The target is a Flavobacteriaceae protein annotated as Peptidase E, or possibly one domain of it. The binding site lies mostly on its strands and adjoining loops, and mixes hydrophobic side chains with charged and polar ones. The binder is a helical minibinder of 79 residues.

Target sequence: MKIKGLKKGLLLLLLPLLAFSTAHKFYLSVTNVQYSEKDEAVQITSRVFIDDFEDVLEERYGVYPNLATPLESETADTYIEKYLRSKLLIRIDGKQVDYKFLGKKYDNDVMVCYLEVPKIKLSKIKSIELQNEVLTDMFEEQQNVLHFKINGKKKSFVLMKDSNKGMLKL

Starting binder: MSEKEEVREEILRILMLFGGQNDYEAVKSGGPRINYKNLNVDEILEVIEAIADWLPDNIKAMLFELYEKLKRLEEEEKQ

The predicted pose of the binder on its target:
């Protein structure tokens, strides 16, 4: 049976898949850095495409996390955090500091990672630097946008494999 | 999905990478969240222009090209 309603429904299902597969592939991420006086912390969001992040976890660790689906692996956050800590470094006054992985959320095709450097008094630090190599081990074209918005100062960088650091002087 | 909808979805995919900054501040401060799925063509341009200075040059060029295509397809539907 070519059920005409079902055939039209199947065609409609194919259109999103075709659009998704024919969409221009952007190798891009956006990381925003701010300071919270209330929390006394440097707060970072890093937005990456879900499929790119799945690809790098598969390539580097041999895991299949099924991100943003009901079948998402219970170890997904462990590997996300492991990868971020290997590729995203934070320096305060030139010294590397640890950061907390607070969690993630999914927004359509984007995974948003929430990171925090706690117990920072803004008046006592002179610089914040991020070194962002996320996905540059996977894609030569990867451009990691970095935005600082701290204490009325705004500064932006386009980070790439060969130029992977951005600093805000305070 | 129509060609217009495909172009629109591609634009929105890029814009969502930049919406998180406002989303983070909105959640922490209780302010409004931006719903990109409901933006019309003029509102899409406003968002693109608001983030343009933050975009890599090649991405900016492609995003404006997609916007012009979306605008053309929108005008063709009104004929």
């Amino acid at each position: 049976m070519k059920i005409k309603g079902l055939k039209k429904g199947l065609l409609l299902l194919l259109l999103p898949l075709l659009a998704f597969s024919t969409a221009h592939k952007f190798y891009l991420s956006v990381t925003n850095v701010q300071y919270s006086e209330k929390d006394e912390a440097v707060q970072i969001t890093s937005r990456v495409f879900i499929d790119d992040f799945e690809d790098v976890l598969e390539e580097r660790y041999g895991v299949y996390p099924n991100l943003a689906t009901p079948l998402e692996s219970e170890t997904a956050d462990t590997y996300i955090e492991k990868y971020l800590r290997s590729k995203l470094l934070i320096r305060i006054d030139g010294k590397q500091v640890d950061y907390k992985f607070l969690g993630k959320k999914y927004d359509n095709d984007v995974m948003v990672c929430y990171l925090e450097v706690p117990k920072i008094k803004l008046s006592k630090i002179k610089s914040i630097e991020l070194q962002n190599e996320v996905l540059t081990d996977m894609f030569e074209e990867q451009q990691n946008v970095l935005h600082f918005k701290i204490n009325g100062k705004k500064k932006s960088f386009v980070l790439m494999k060969d130029s992977n650091k951005g600093m805000l002087k305070l | 999905m129509s060609e217009k909808e495909e172009v629109r979805e591609e634009i929105l995919r890029i814009l969502m990478l930049f919406g998180g900054q406002n989303d983070y501040e909105a959640v922490k401060s209780g302010g409004p969240r931006i719903n990109y799925k409901n933006l019309n063509v003029d509102e899409i341009l406003e968002v693109i222009e608001a983030i343009a200075d933050w975009l890599p040059d090649n991405i900016k060029a492609m995003l404006f090209e997609l916007y012009e295509k979306l605008k053309r397809l929108e005008e063709e539907e009104k004929q």

All structures here are computer models, and every effect on binding is predicted from those models rather than measured. Mutations are always in the binder, and residues belonging to the target are labelled as such.

## Design 1: Q21W/Y24K/P56L

Q21W/Y24K/P56L is predicted to bind far more weakly than the start. The variant has no reliable modelled placement, so only the old contacts offer clues. Y24, in helix 2, lies against target Q43, T45 and Y114, while the loop residue P56 rests on target L28, Q143, V145 and V158. Q21, also in a loop, has no consistent partner. Disturbing two packing sites at once is a plausible cause, but the three mutations cannot be separated.

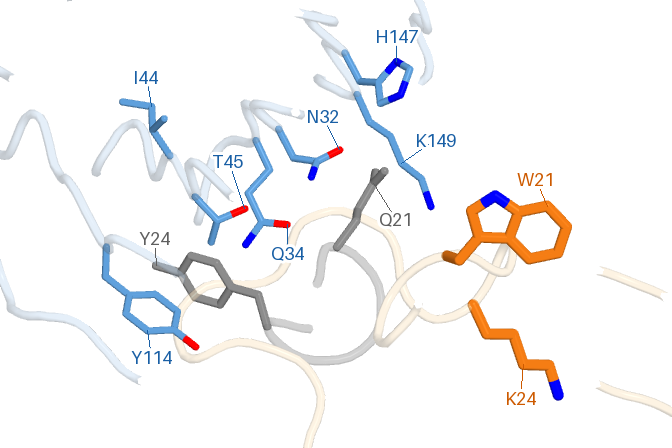
Y24K and Q21W overlaid on the earlier pose near target Q34, T45, Y114 and H147, with old side chains gray, new ones orange and target residues blue. The close-ups each come from a single predicted structure, whose polar contacts are dashed; the discussion ignores those that don't recur across predictions.

## Design 2: M16N/V27S

With M16N/V27S, predicted binding is stronger than at the start. In helix 1, M16 leans on target N108 and hydrogen bonds through its backbone to target R47. Asparagine keeps that bond and adds one to the backbone of target D107, a natural fit for this polar patch. In helix 2, S27 meets target Y114 where valine had no regular contact, and Y24 now also reaches target I44. Either mutation could be responsible, and both carry forward in the best design so far.

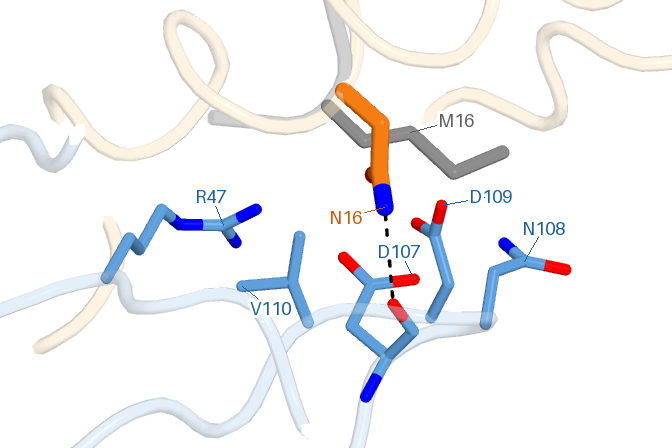
M16N beside target R47, D107, N108 and D109.

## Design 3: P56I

P56I alone is predicted to impair binding severely. Proline sits against target V145 and V158, and with isoleucine the model no longer settles on a dependable pose. Both side chains are hydrophobic, so proline probably contributes something more, such as its compact shape or the way its ring restricts the loop between helices 3 and 4.

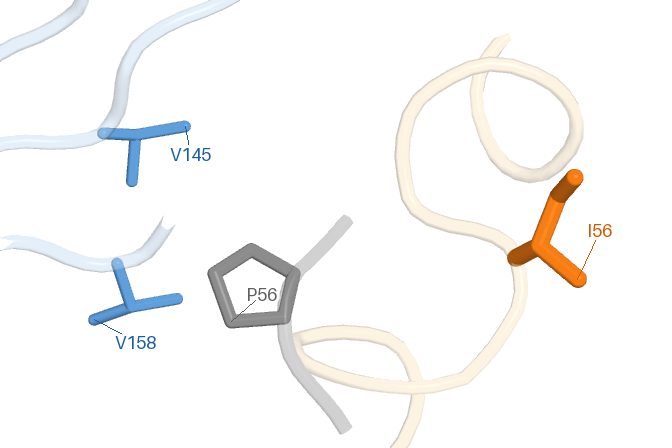
P56I overlaid on the earlier pose, next to target V145 and V158.

## Design 4: E3K/R13K/N58E

E3K/R13K/N58E is predicted to be harmful. R13, in helix 1, lies on target F49 and forms a salt bridge with target D109. Lysine keeps the F49 contact but loses the bridge, perhaps because it lacks arginine's reach and broad hydrogen-bonding head. In helix 4, N58 hydrogen bonds to target Q143, whereas glutamate only grazes target V158. Position 3 stays clear of the target, leaving the two lost polar links as the likelier causes.

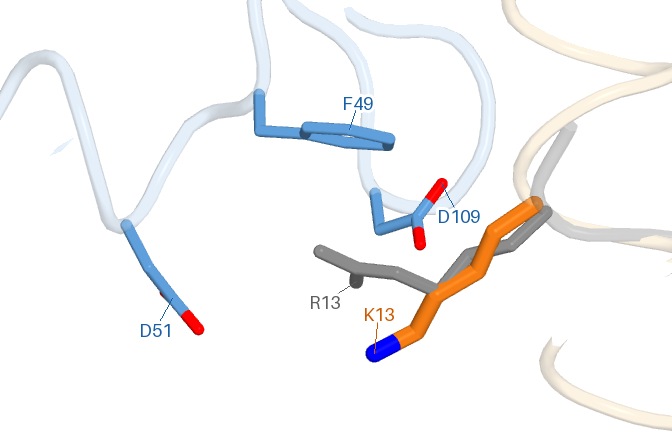
R13K with target F49, D51 and D109.

## Design 5: E3I/L17F/R33K

Predicted binding is weaker for E3I/L17F/R33K. L17, in helix 1, nestles among target L28, S29, V30, R47, F49 and V110. Phenylalanine reaches most of the same residues, but the pose shifts, with F18 leaving target V145 and I59 leaving target L28. New salt bridges, from the loop residue K33 to target D107 and from K28 to target E116, do not compensate. Position 3 again touches nothing consistently. The ring may be too bulky for this pocket, though it is not tested alone.

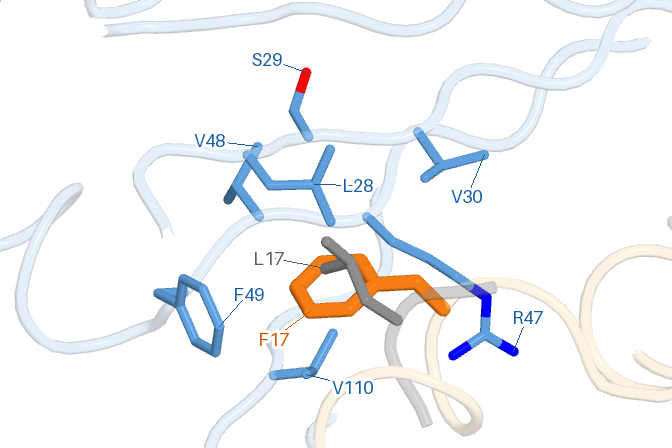
L17F among target L28, V30, R47, F49 and V110.

## Design 6: R13A/Y24L

R13A/Y24L is predicted to bind more weakly than the best design so far. Alanine still touches target F49 but cannot pair with target D109. Leucine at 24 retains target Q43 and Y114, while losing tyrosine's contacts with target I44 and T45 and its hydrogen bond to the backbone of target L115. L17 also slips away from target S29 and V30. Both mutations remove polar groups and contact area, so either may contribute.

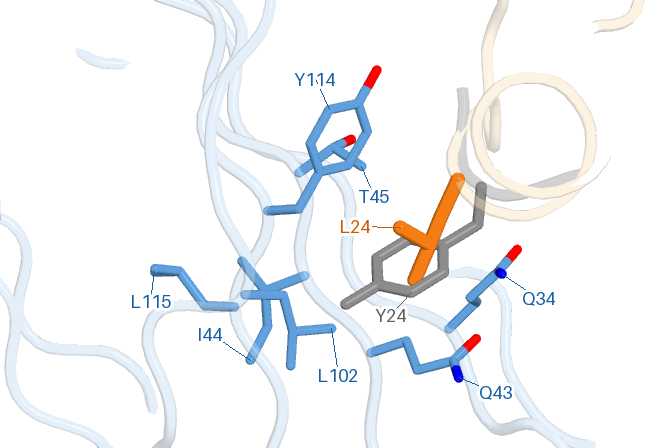
Y24L near target Q43, I44, T45, Y114 and L115.

## Design 7: E10Q

E10Q is predicted to improve binding. In helix 1, glutamate lies against target H24, while glutamine only brushes target H24 and F26, so the contacts do not explain the gain. One possibility is that a neutral amide costs less than a carboxylate to shield from water here. E10Q joins M16N/V27S in the best design so far.

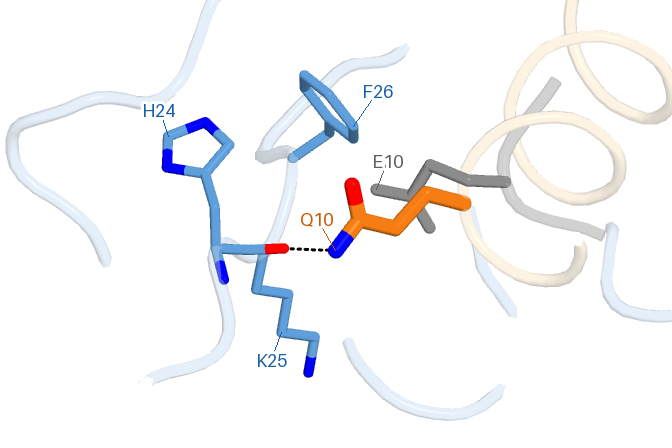
E10Q beside target H24, K25 and F26.

## Design 8: R13I/F18L

Predicted binding is much weaker with R13I/F18L. In the best design so far, R13 forms salt bridges with target D51, D52 and D109. Isoleucine gives up all three and keeps only target F49. Further along helix 1, F18 spans target V30 and V145, but the smaller leucine makes only glancing contact with target V30 and R47. Losing charge pairing and hydrophobic coverage together could explain the size of the drop.

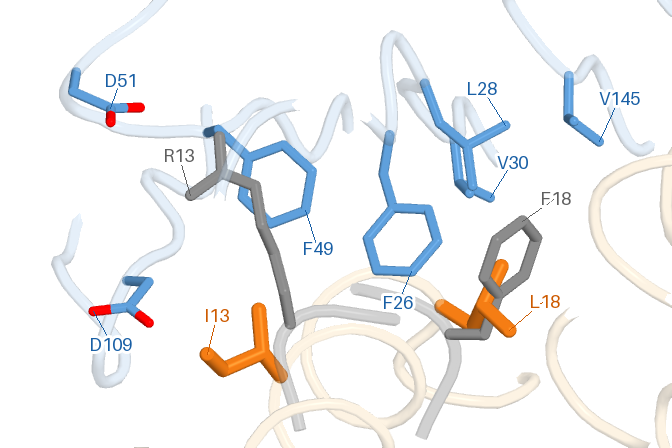
R13I and F18L with target V30, F49, D51, D109 and V145.

## Design 9: N16L/D23N

N16L/D23N is predicted to impair binding. Leucine preserves the backbone bond to target R47 and the contact with target N108, but not asparagine's hydrogen bond to target D109. The loop residue D23 only skims target Q34, and N23 has no consistent partner. Nearby, Y24 loses target Q34 and I44, and S27 loses its backbone bond to target Y114. The cost may therefore come from a loosened helix 2 as much as from position 16.

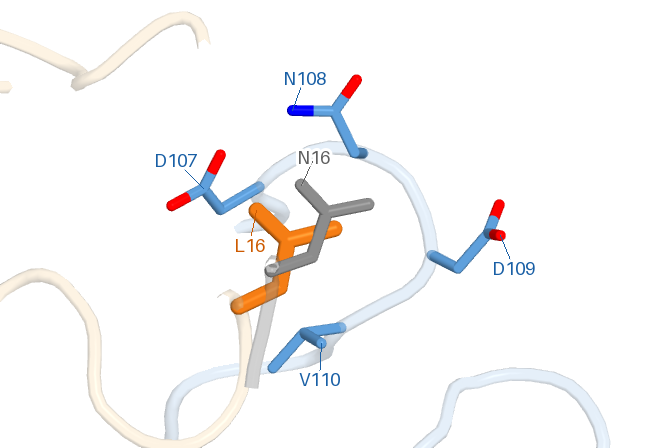
N16L next to target D107, N108, D109 and V110.

## Design 10: S27W

The single mutation S27W is predicted to be harmful. Serine hydrogen bonds with target Y114, including a backbone link. Tryptophan packs against target L102 and Y114 but makes neither bond, and contacts from N16, L17 and F18 are lost, although a few others appear. A small polar residue seems to let helix 2 sit more favorably than a large ring does.

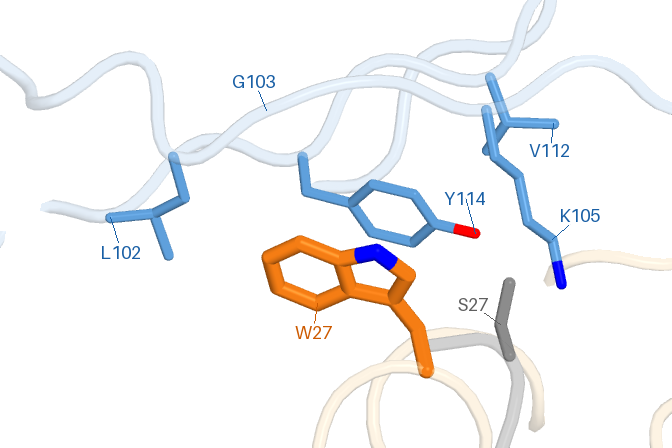
S27W with target L102, K105, V112 and Y114.

## Design 11: W54E/N58H/A61K

W54E/N58H/A61K is predicted to bind more tightly. In helix 3, W54 simply rests on target H147, while E54 makes a backbone hydrogen bond to it and a salt bridge to target K149. H58 keeps the hydrogen bond to target Q143 and adds packing against it. Position 61, in helix 4, has no regular contact either way. Elsewhere, E25 gains a hydrogen bond to target Q43, and I34 a backbone bond to target N108. The new charge pair is an appealing explanation, but no mutation is isolated, and all three carry forward.

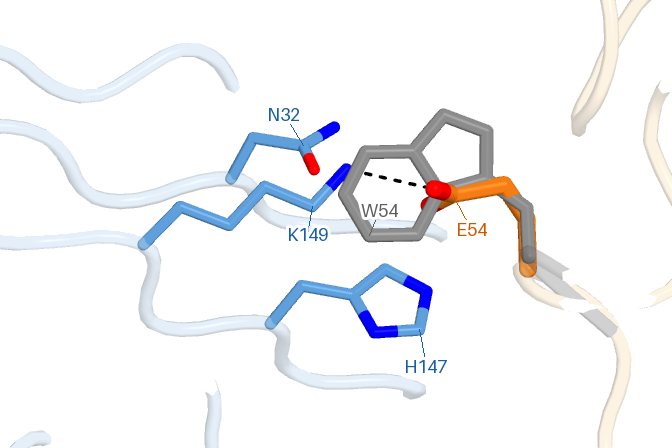
W54E near target N32, H147 and K149.

## Design 12: K28F/K37R

K28F/K37R leaves predicted binding about the same. At position 28 in helix 2, both lysine and phenylalanine touch target Y114 and share a backbone hydrogen bond with target K105, which needs no particular side chain. Loop position 37 stays out of the interface. Neither mutation is kept.

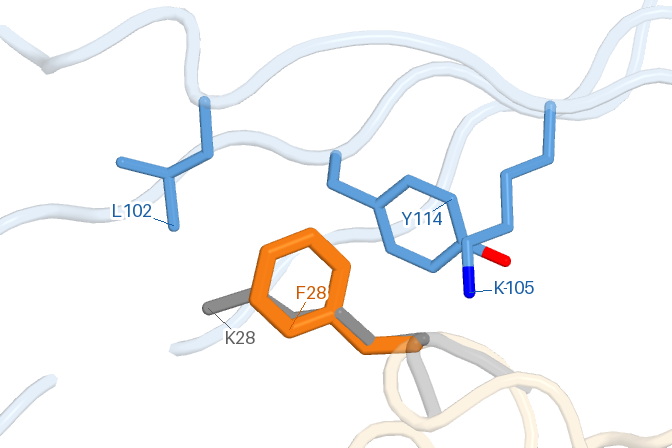
K28F beside target L102, K105 and Y114.

## Design 13: K28F/R33K

K28F/R33K is predicted to be harmless, with no real gain. F28 keeps the same contacts and here also reaches target L102. K33 lies against target D107, as arginine does, and adds a hydrogen bond to the backbone of target Y106, while E25 loses its bond to target Q43. Extra contacts evidently need not add up to a benefit, and the best design so far stands.

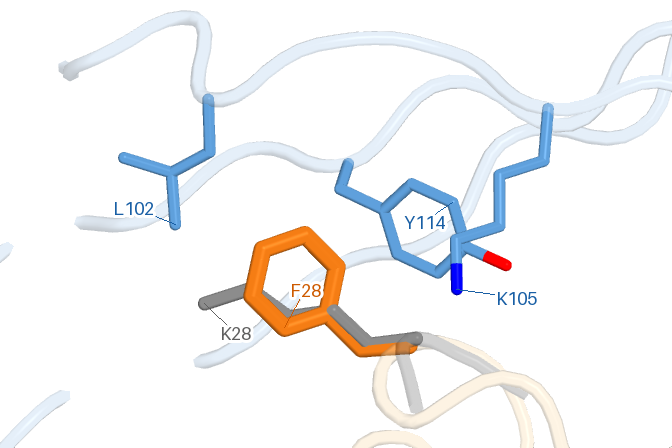
K28F in this variant, with target L102, K105 and Y114.

## Design 14: Q21M/E25Q

Q21M/E25Q is predicted to bind far more weakly. Q21 only grazes target R47, and methionine finds no steady partner. In helix 2, E25Q removes a negative charge close to target D39, which might seem useful, but the hydrogen bond to target Q43 disappears too. N16 loses target N108 and D109, and Y24 loses target Q34. These changes do not fully explain so large a drop.

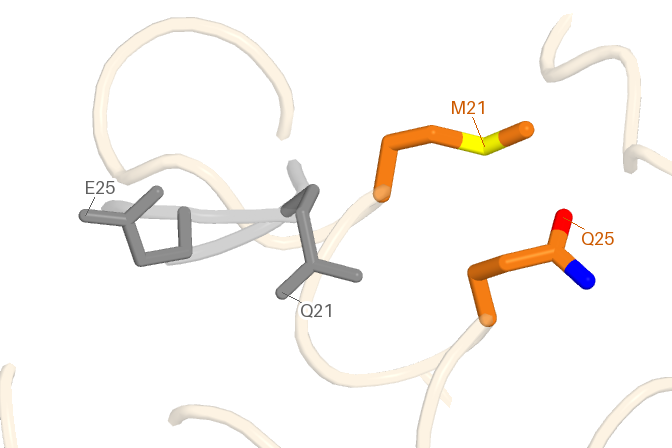
E25Q and Q21M, with the old binder overlaid on the new pose and no target residue near enough to be drawn.

## Design 15: N16M

N16M, which restores the starting residue, makes little difference to predicted binding. Methionine keeps the backbone bond to target R47 and packs against target N108 and D109, replacing asparagine's hydrogen bond to the latter. R13 loses its bridge to target D109 but gains a hydrogen bond to target H24. This tolerance hints that V27S mattered more in design 2, although the background has since changed. N16 stays.

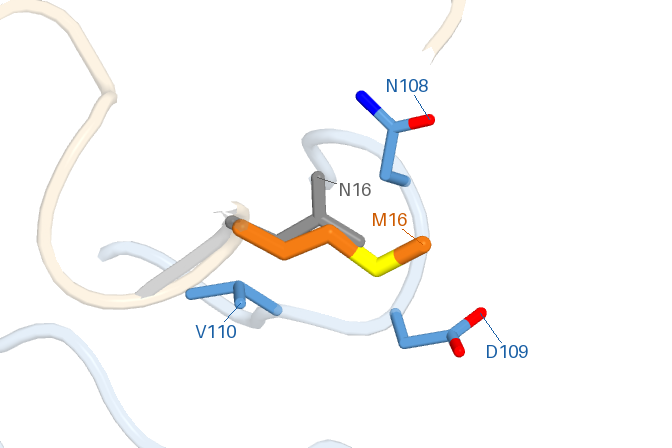
N16M with target N108, D109 and V110.

## What the target wants from a binder

The best design overall is design 11, which carries E10Q/M16N/V27S/W54E/N58H/A61K and is predicted to bind far more tightly than the start, with a confidently modelled interface.

Final binder: MSEKEEVREQILRILNLFGGQNDYEASKSGGPRINYKNLNVDEILEVIEAIADELPDHIKKMLFELYEKLKRLEEEEKQ

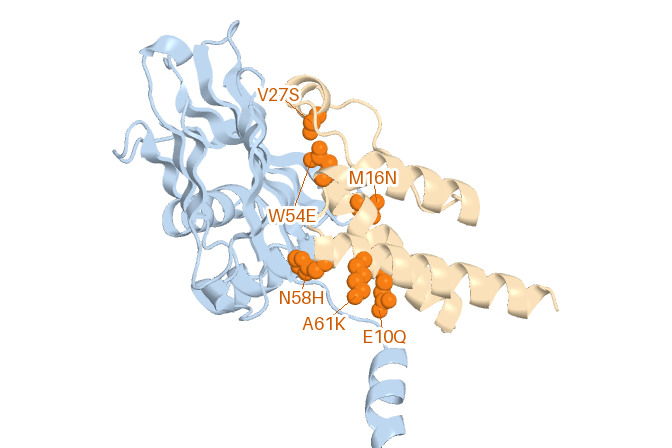
The final complex, with the target pale blue, the binder pale orange and the side chains that differ from the start as orange spheres.

The predictions favor a hydrophobic center with well-placed polar groups around it. L17 sits among target L28, V30, F49 and V110, F18 covers target V30 and V145, and I14, M62 and L66 gather around target F26. Y24 spreads over target Q43, T45 and Y114. Arginine suits position 13, lying on target F49 while reaching target D51 and D109. All designs replacing R13, L17, F18 or Y24 fare worse, though each carries other mutations too.

Single mutations give the clearest predictions: keep proline rather than isoleucine at 56, small polar serine rather than tryptophan at 27, and neutral glutamine rather than glutamate at 10. E54 facing target K149 and H58 facing target Q143 are favored as part of a group. There appears to be freedom for asparagine or methionine at 16 and lysine or phenylalanine at 28, where the backbone supplies a hydrogen bond.

The predictions argue against trading hydrogen bonds or salt bridges for hydrophobic bulk, and against changing Q21 and E25 together, however lightly they seem to touch the target.